Researcher: What surface does this minibinder cover on its target, an Hcp1 family type VI secretion system effector from Planctomycetia?

Target sequence: MILLKLDGVTGDSQIPGYEDWIACTSCSWNIERTFSESAKAGTLDVNVGVAEIPPITLGKSFDVASVYLMQNAIAGGALGTAAQIHFLSTSGTEGTGAIYLEYKLFNPIVASWSISGDEDERPTEEVTLWYWKIWMQYYASTDGKNYVGKGNKGWDRTKNKSWDGK

Starting binder: GDDDDEEDEEAEKEREKLFKELQKLAKKMDKLAEKIEKLVEEGDWGKNFWKILKKAIKIIDKAFPIHMKLAALQ

The predicted pose of the binder on its target:
Amino acid sequence: MILLKLDGVTGDSQIPGYEDWIACTSCSWNIERTFSESAKAGTLDVNVGVAEIPPITLGKSFDVASVYLMQNAIAGGALGTAAQIHFLSTSGTEGTGAIYLEYKLFNPIVASWSISGDEDERPTEEVTLWYWKIWMQYYASTDGKNYVGKGNKGWDRTKNKSWDGK
Amino acid sequence: GDDDDEEDEEAEKEREKLFKELQKLAKKMDKLAEKIEKLVEEGDWGKNFWKILKKAIKIIDKAFPIHMKLAALQ
Repeated sequence: MILLKLDGVTGDSQIPGYEDWIACTSCSWNIERTFSESAKAGTLDVNVGVAEIPPITLGKSFDVASVYLMQNAIAGGALGTAAQIHFLSTSGTEGTGAIYLEYKLFNPIVASWSISGDEDERPTEEVTLWYWKIWMQYYASTDGKNYVGKGNKGWDRTKNKSWDGK
Repeated sequence: GDDDDEEDEEAEKEREKLFKELQKLAKKMDKLAEKIEKLVEEGDWGKNFWKILKKAIKIIDKAFPIHMKLAALQ
């Protein structure tokens, strides 16, 4: 289960501890290298690009929170807003699962929207969030019940250095 | 220096111009958002909804370069 909190946006989650968060069906964060070729001088050269820190893509059903995402994308990019994404496990017999991965984004901006659906149906959407800073925390358990924070890592694009998520 | 003060003043003026542009886009988005919200409440996912949603995406596409310029001025 994937839950998004965006400052000033009310979602429809009723999960205990995540009331009014935005429910998402998917979240992906793909790091890619760009390769290019040069045919100069009759030789094939391959230029290996630097790995880019990519935006995060979220899948969800279109709801009222989607409207607020559009508004926050415009206002928030200038003023600085935060987002949190929590991945919940399905472990345990009652209540909400434990967090096994979380992200914090600083100054998120909607980079793209992709909408799918037929005219008479509620659309599904993919929302890509660009950001100036990102922080992630992994949680692990050796017993499947108790989760503790393990590595964390953050990056600040504006200063090209680590960010501690604060 | 005096050159640093002049450059700071020019950067301040550019930030103000960019912020005013963002305010115009935000006002346009707010009007579209009201229409989209009403259509969502009515459960109307038809051609009018998609037409308005595409307009909103264009406004977001215009806002992104402005945010990049503002970040570069800091």

Modeller: Its two helices cover a largely hydrophobic patch, comprising the target helix from Val64 to Ile74, a strand carrying Trp113 and Ile115, and loops around Phe62 and Pro123. All structures and outcomes here are computed predictions, untested by experiment.

Researcher: Suppose p.Leu22Ile and p.Ile36Tyr are introduced into the binder. What happens to binding?

Modeller: It is predicted to weaken. In the first helix, Ile36 rests against target Phe62 and Val67, whereas tyrosine keeps only Val67. Binder Trp45 also loses Phe62. The ring may fit poorly, though the mutation at peripheral position 22 could contribute. The starting design remains the baseline.

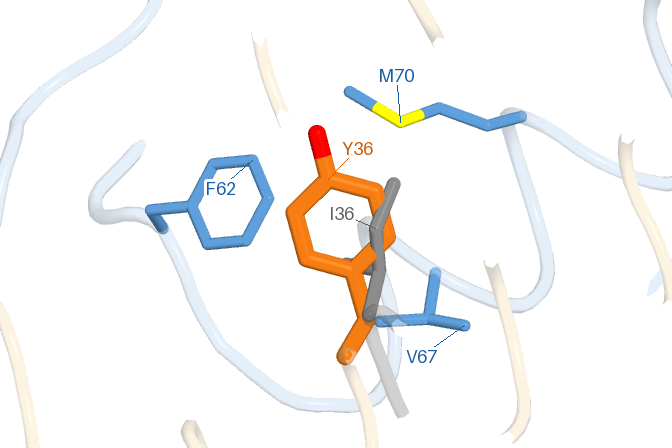
The p.Ile36Tyr site, with the old side chain gray, the new one orange, and target Phe62, Val67 and Met70 blue. Here and below, any dashes link polar atoms that lie close in one sampled model; only those that persist from model to model count as bonds in the text.

Researcher: Should p.Phe49Tyr with p.Phe64Leu be considered a gain-of-binding variant?

Modeller: No, it loses predicted binding. In the second helix, position 49 retains target Phe62 and Pro123, and Leu64 newly reaches target Ala111 and Trp130. However, binder Leu53 and Ile60 both lose target Met70, which may outweigh those gains.

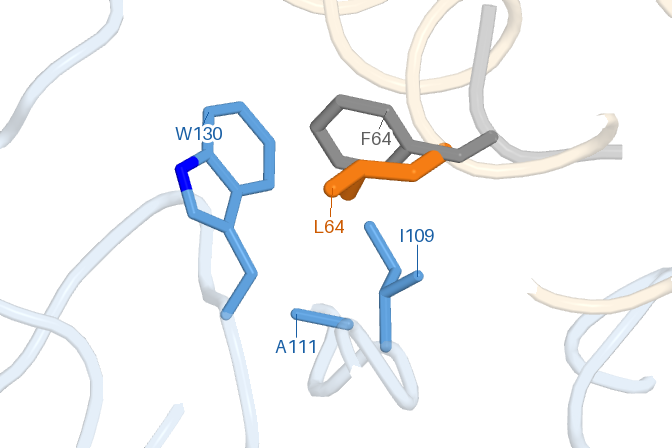
The p.Phe64Leu site with target Ile109, Ala111 and Trp130.

Researcher: Tag the trial combining p.Phe19Met, p.Glu37Ser and p.Lys47Leu: better, worse or tie?

Modeller: A predicted tie, so the baseline stays. Binder position 37 trades packing against target Val64 for a graze of Val67, while Leu47 sits more fully against target Glu119 than lysine does. These shifts might cancel. Position 19 has no stable contact either way.

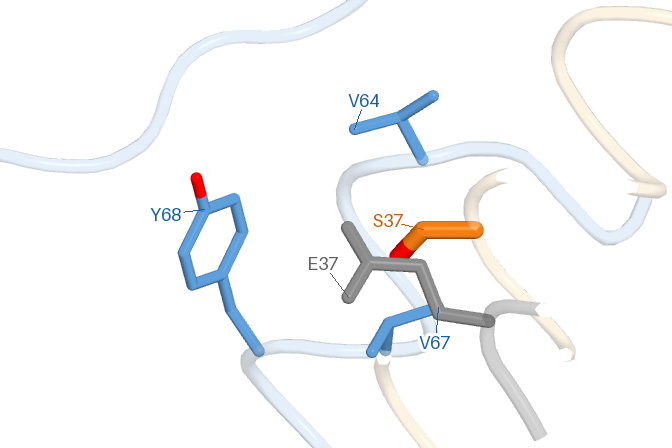
The p.Glu37Ser site with target Val64, Val67 and Tyr68.

Researcher: Would p.Leu25Arg, p.Ala33Ile and p.Ile59Leu together be a step backward?

Modeller: Yes, modelled binding worsens. Ile33 adds target Val67 to alanine's contact with Gln71, but binder Met29, a turn away, loses target Met70 and Gln71, possibly through crowding. Leu59 loosens against target Ile74, which position 25 still only brushes. No single mutation can be blamed.

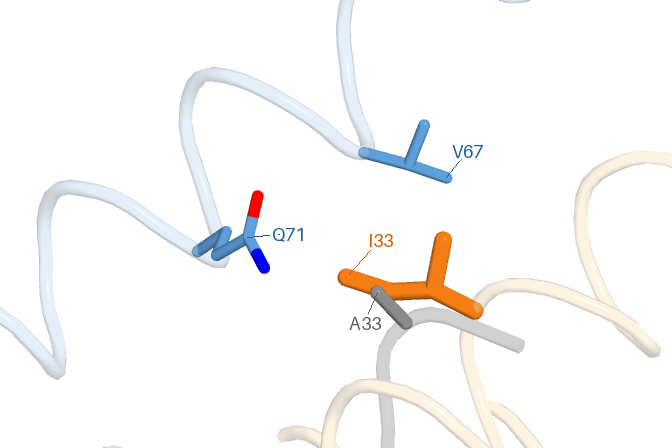
The p.Ala33Ile site with target Val67 and Gln71.

Researcher: Give me a call on p.Phe19Leu: keep, cut or indifferent?

Modeller: Indifferent; predicted binding is flat. Neither side chain at this first-helix position engages the target consistently, which probably makes the ring dispensable. The baseline retains Phe19.

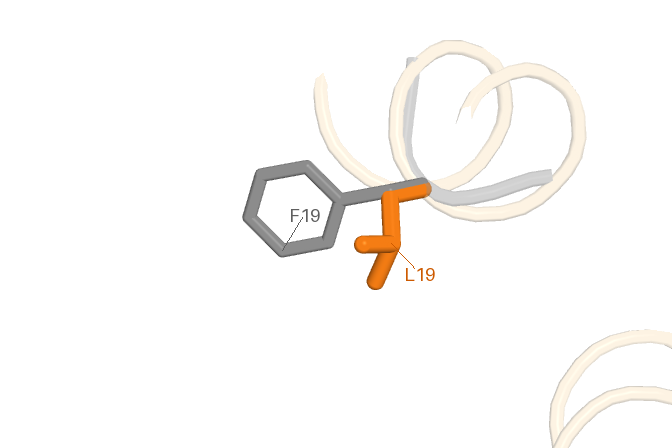
The p.Phe19Leu site, with the old binder laid onto the new pose and no target residue close enough to draw.

Researcher: Suppose the binder carries p.Phe19Trp and p.Met29Leu. What follows?

Modeller: Little change in binding is expected, and neither is adopted. Leu29 preserves methionine's contacts with target Met70, Gln71 and Ile74, suggesting that a similarly sized hydrophobic residue can serve. Trp19 just reaches target Ala75, while binder Leu53 loses target Ile115.

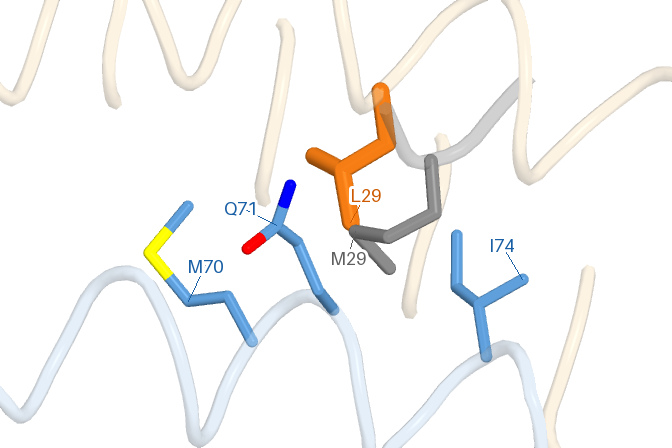
The p.Met29Leu site with target Met70, Gln71 and Ile74.

Researcher: Does p.Glu37Ile count as a gain-of-binding mutation?

Modeller: Yes, it gains predicted binding and joins the baseline. Glutamate lies against target Val64, whereas isoleucine covers both Val64 and Val67. A branched hydrocarbon plausibly suits these valines better than a carboxylate, which is costly to shield from water.

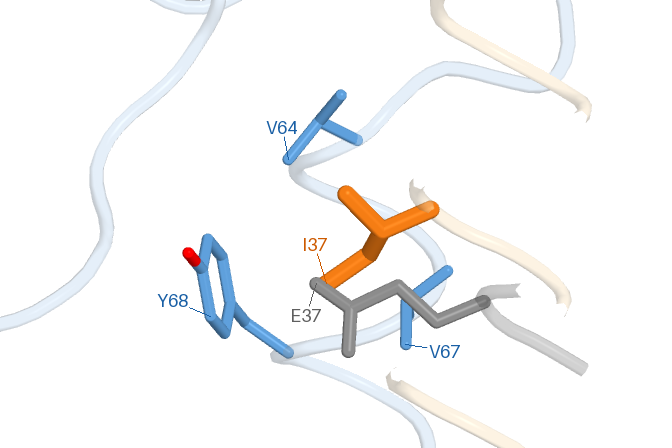
The p.Glu37Ile site with target Val64, Val67 and Tyr68.

Researcher: Better, worse or tie for p.Leu25Ile?

Modeller: Worse, by prediction. Leucine only skims target Ile74, and isoleucine settles against it, but binder Ile59 loses that same residue. One contact may simply displace another. A new salt bridge between binder Lys54 and target Glu119 does not rescue the trial.

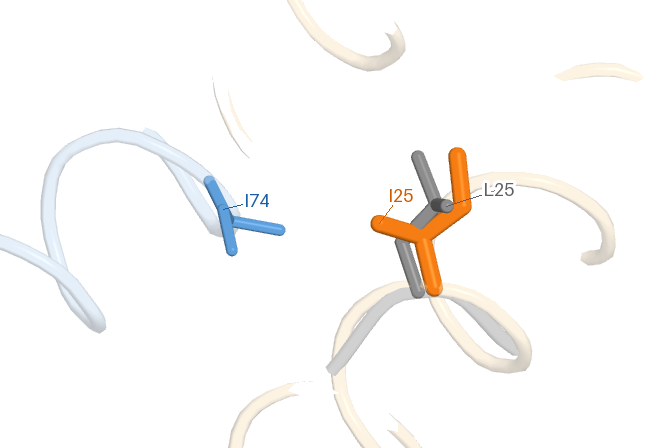
The p.Leu25Ile site with target Ile74.

Researcher: Would combining p.Leu22Met, p.Ile37Trp and p.Ala63Met set the binder back?

Modeller: Yes, predicted binding is far worse. In the baseline, Ile37 covers target Val64 and Val67, while Ala63 meets target Ile74 and Leu22 grazes it. The variant cannot be placed reliably, so its contacts offer no explanation. Excess bulk is one possibility.

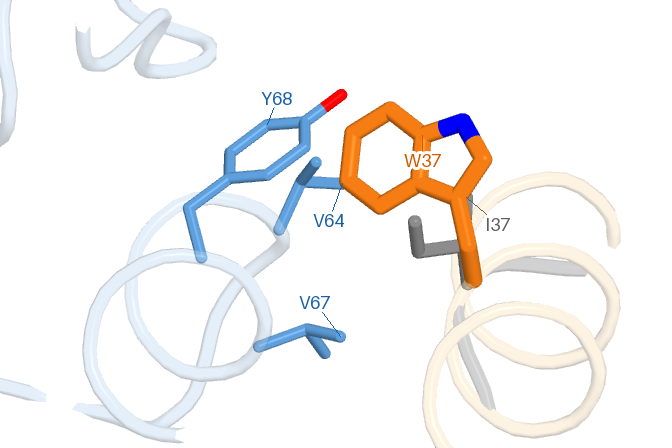
The p.Ile37Trp site, with the variant laid onto the earlier pose beside target Val64, Val67 and Tyr68.

Researcher: Keep, cut or indifferent on p.Trp45Arg with p.Phe64Val?

Modeller: Cut; computed binding falls sharply, and the binder's placement becomes uncertain. In the baseline, Trp45 in the binder's loop nestles against target Phe62, Glu121, Arg122 and Pro123, with a backbone hydrogen bond to Asp120. Binder Phe64 meets target Ala73. Losing broad aromatic surfaces could explain the fall, but the two mutations are not separated.

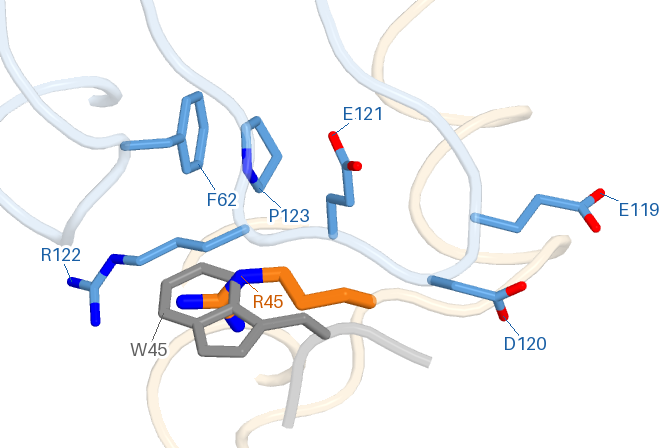
The p.Trp45Arg site with target Phe62 and Glu119 through Pro123.

Researcher: What happens if p.Leu25Ser and p.Ala63Gln go in?

Modeller: Binding is expected to weaken greatly. Position 25 still brushes target Ile74 and position 63 still leans on it, while binder Ile37 loses target Val64. Those contacts hardly explain so large a drop. Polar groups may be unwelcome beside the target's hydrophobic Ile74.

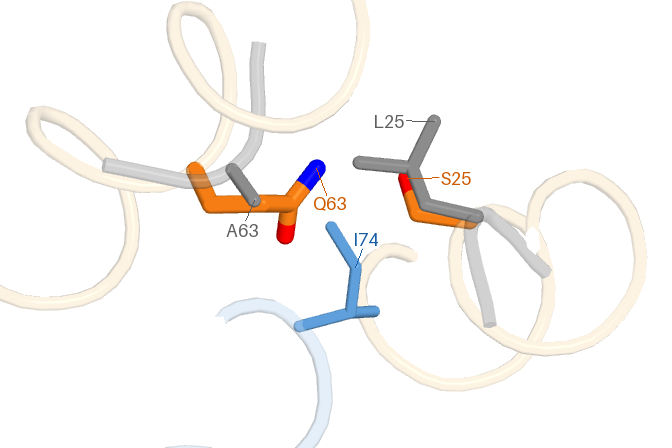
The p.Ala63Gln and p.Leu25Ser sites with target Ile74.

Researcher: Is p.Gln23Ala a gain-of-binding mutation?

Modeller: No, it is predicted to be neutral, and the baseline stands. Neither residue makes a lasting target contact from this spot on the first helix.

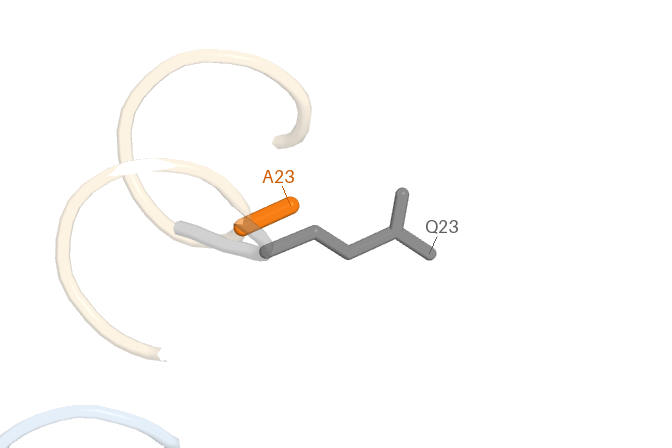
The p.Gln23Ala site, with no target residue close enough to draw.

Researcher: How would you tag p.Leu22Ala with p.Ala33Leu: better, worse or tie?

Modeller: Far worse in the prediction. Leu33 reaches beyond target Gln71 to Val67 and Met70, yet binder Met29 loses Met70 and Gln71, and binder Ile36 loses Val67. This echoes the Ile33 trial, suggesting that bulk here displaces neighbours. Position 22 still grazes target Ile74, but shortening it may also matter.

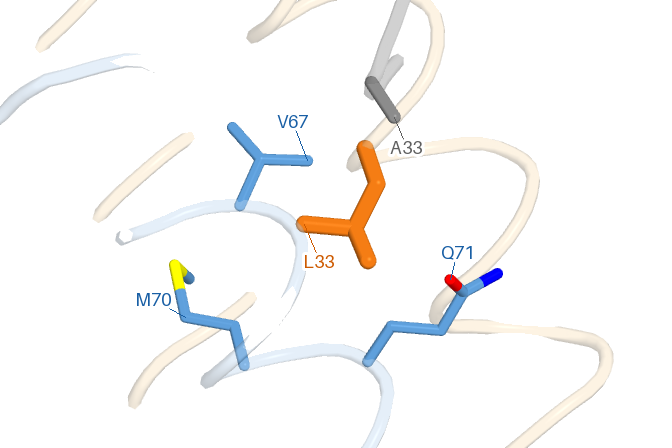
The p.Ala33Leu site with target Val67, Met70 and Gln71.

Researcher: Would p.Ile60Met be a step backward?

Modeller: No, predicted binding stands about still. Methionine keeps isoleucine's contacts with target Met70, Ile74 and Trp113 and adds Ala73. Binder Phe64 gains contacts too, but binder Leu53 loses target Met70, perhaps offsetting them. The baseline is unchanged.

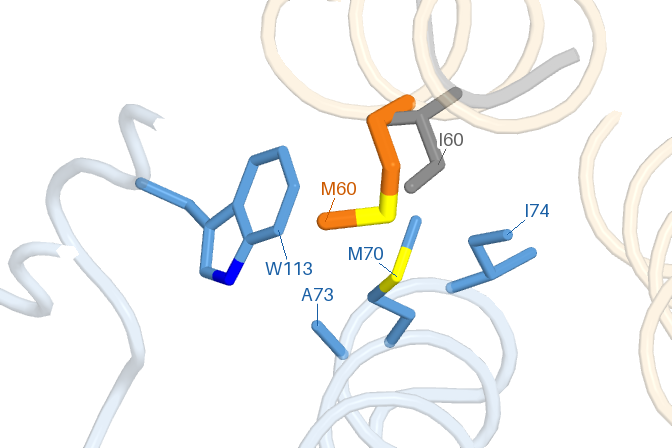
The p.Ile60Met site with target Met70, Ala73, Ile74 and Trp113.

Researcher: Your call on p.Lys54Arg with p.Ile60Val: keep, cut or indifferent?

Modeller: Keep; modelled binding improves, and both enter the baseline. Lys54 has no regular partner, whereas arginine forms a salt bridge with target Glu119, perhaps helped by its longer reach. The smaller Val60 retains target Met70 and Ile74 but gives up Trp113. The charge pair is a plausible cause, though neither mutation is tried alone.

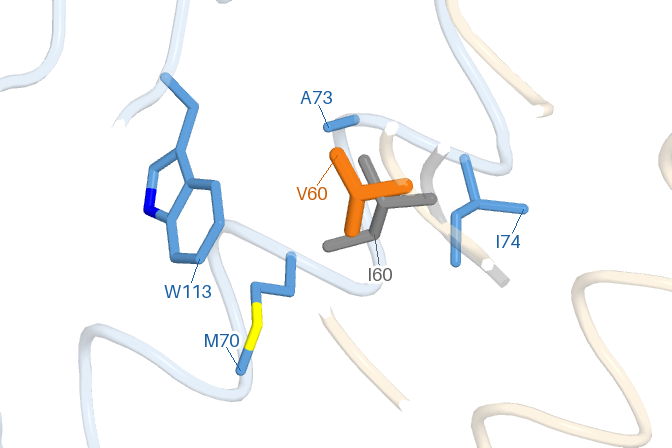
The p.Ile60Val site with target Met70, Ala73, Ile74 and Trp113.

Researcher: Suppose p.Asp30Asn, p.Ile59Leu and p.Met68Arg are introduced. How does binding respond?

Modeller: It is predicted to improve, so all three are carried forward. Asn30 keeps aspartate's hydrogen bond to target Gln71 without the charge. Leu59 touches target Ile74 more lightly than isoleucine does, and position 68 has no stable contact before or after. The contacts leave this gain unexplained.

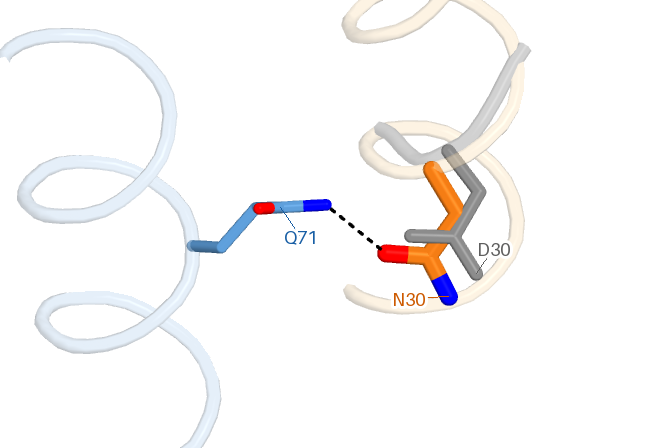
The p.Asp30Asn site with target Gln71.

Researcher: Which design comes out best overall?

Modeller: The one carrying p.Asp30Asn, p.Glu37Ile, p.Lys54Arg, p.Ile59Leu, p.Ile60Val and p.Met68Arg. Its predicted binding is far better than the starting design's, and its interface is modelled with confidence.

Final sequence: GDDDDEEDEEAEKEREKLFKELQKLAKKMNKLAEKIIKLVEEGDWGKNFWKILRKAIKLVDKAFPIHRKLAALQ

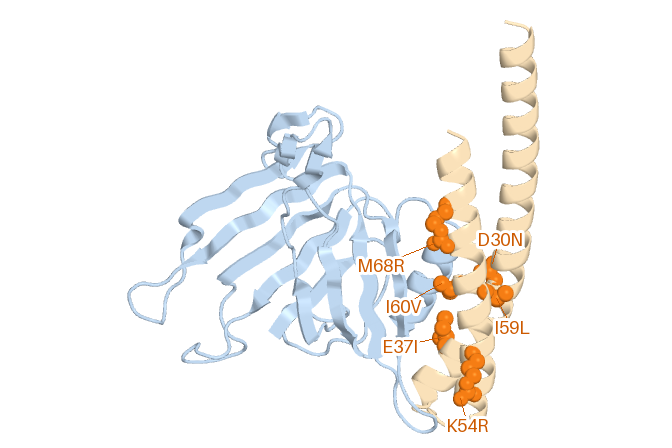
The whole final complex, with the target pale blue, the binder pale orange and side chains that differ from the start as orange spheres.

Researcher: What does this target want from a binder?

Modeller: The predictions favor moderately sized hydrophobic side chains along the target helix. The clearest case is binder Ile37, against target Val64, Val67 and Tyr68. Binder Ile36 and Val40 cover target Phe62, while methionine or leucine at 29, and valine, isoleucine or methionine at 60, cover target Met70 and Ile74. Binder Leu53, Ile57 and Phe64 extend the packing onto the strand.

Along the target loop from Gly117 to Pro123, the favored design keeps its aromatic Trp45, Phe49 and Trp50. Its polar residues pair specifically: Arg54 with target Glu119, Asn30 with target Gln71, and His67 with the target backbone at Ala73 and Ile74.

The predictions also favor keeping binder Leu25. They caution against enlarging binder Ala33 or Ala63, placing large rings at 36 or 37, or replacing Leu22 or Trp45, though that evidence comes from combined mutations. An added contact appears to be worth little when it costs neighbouring residues theirs.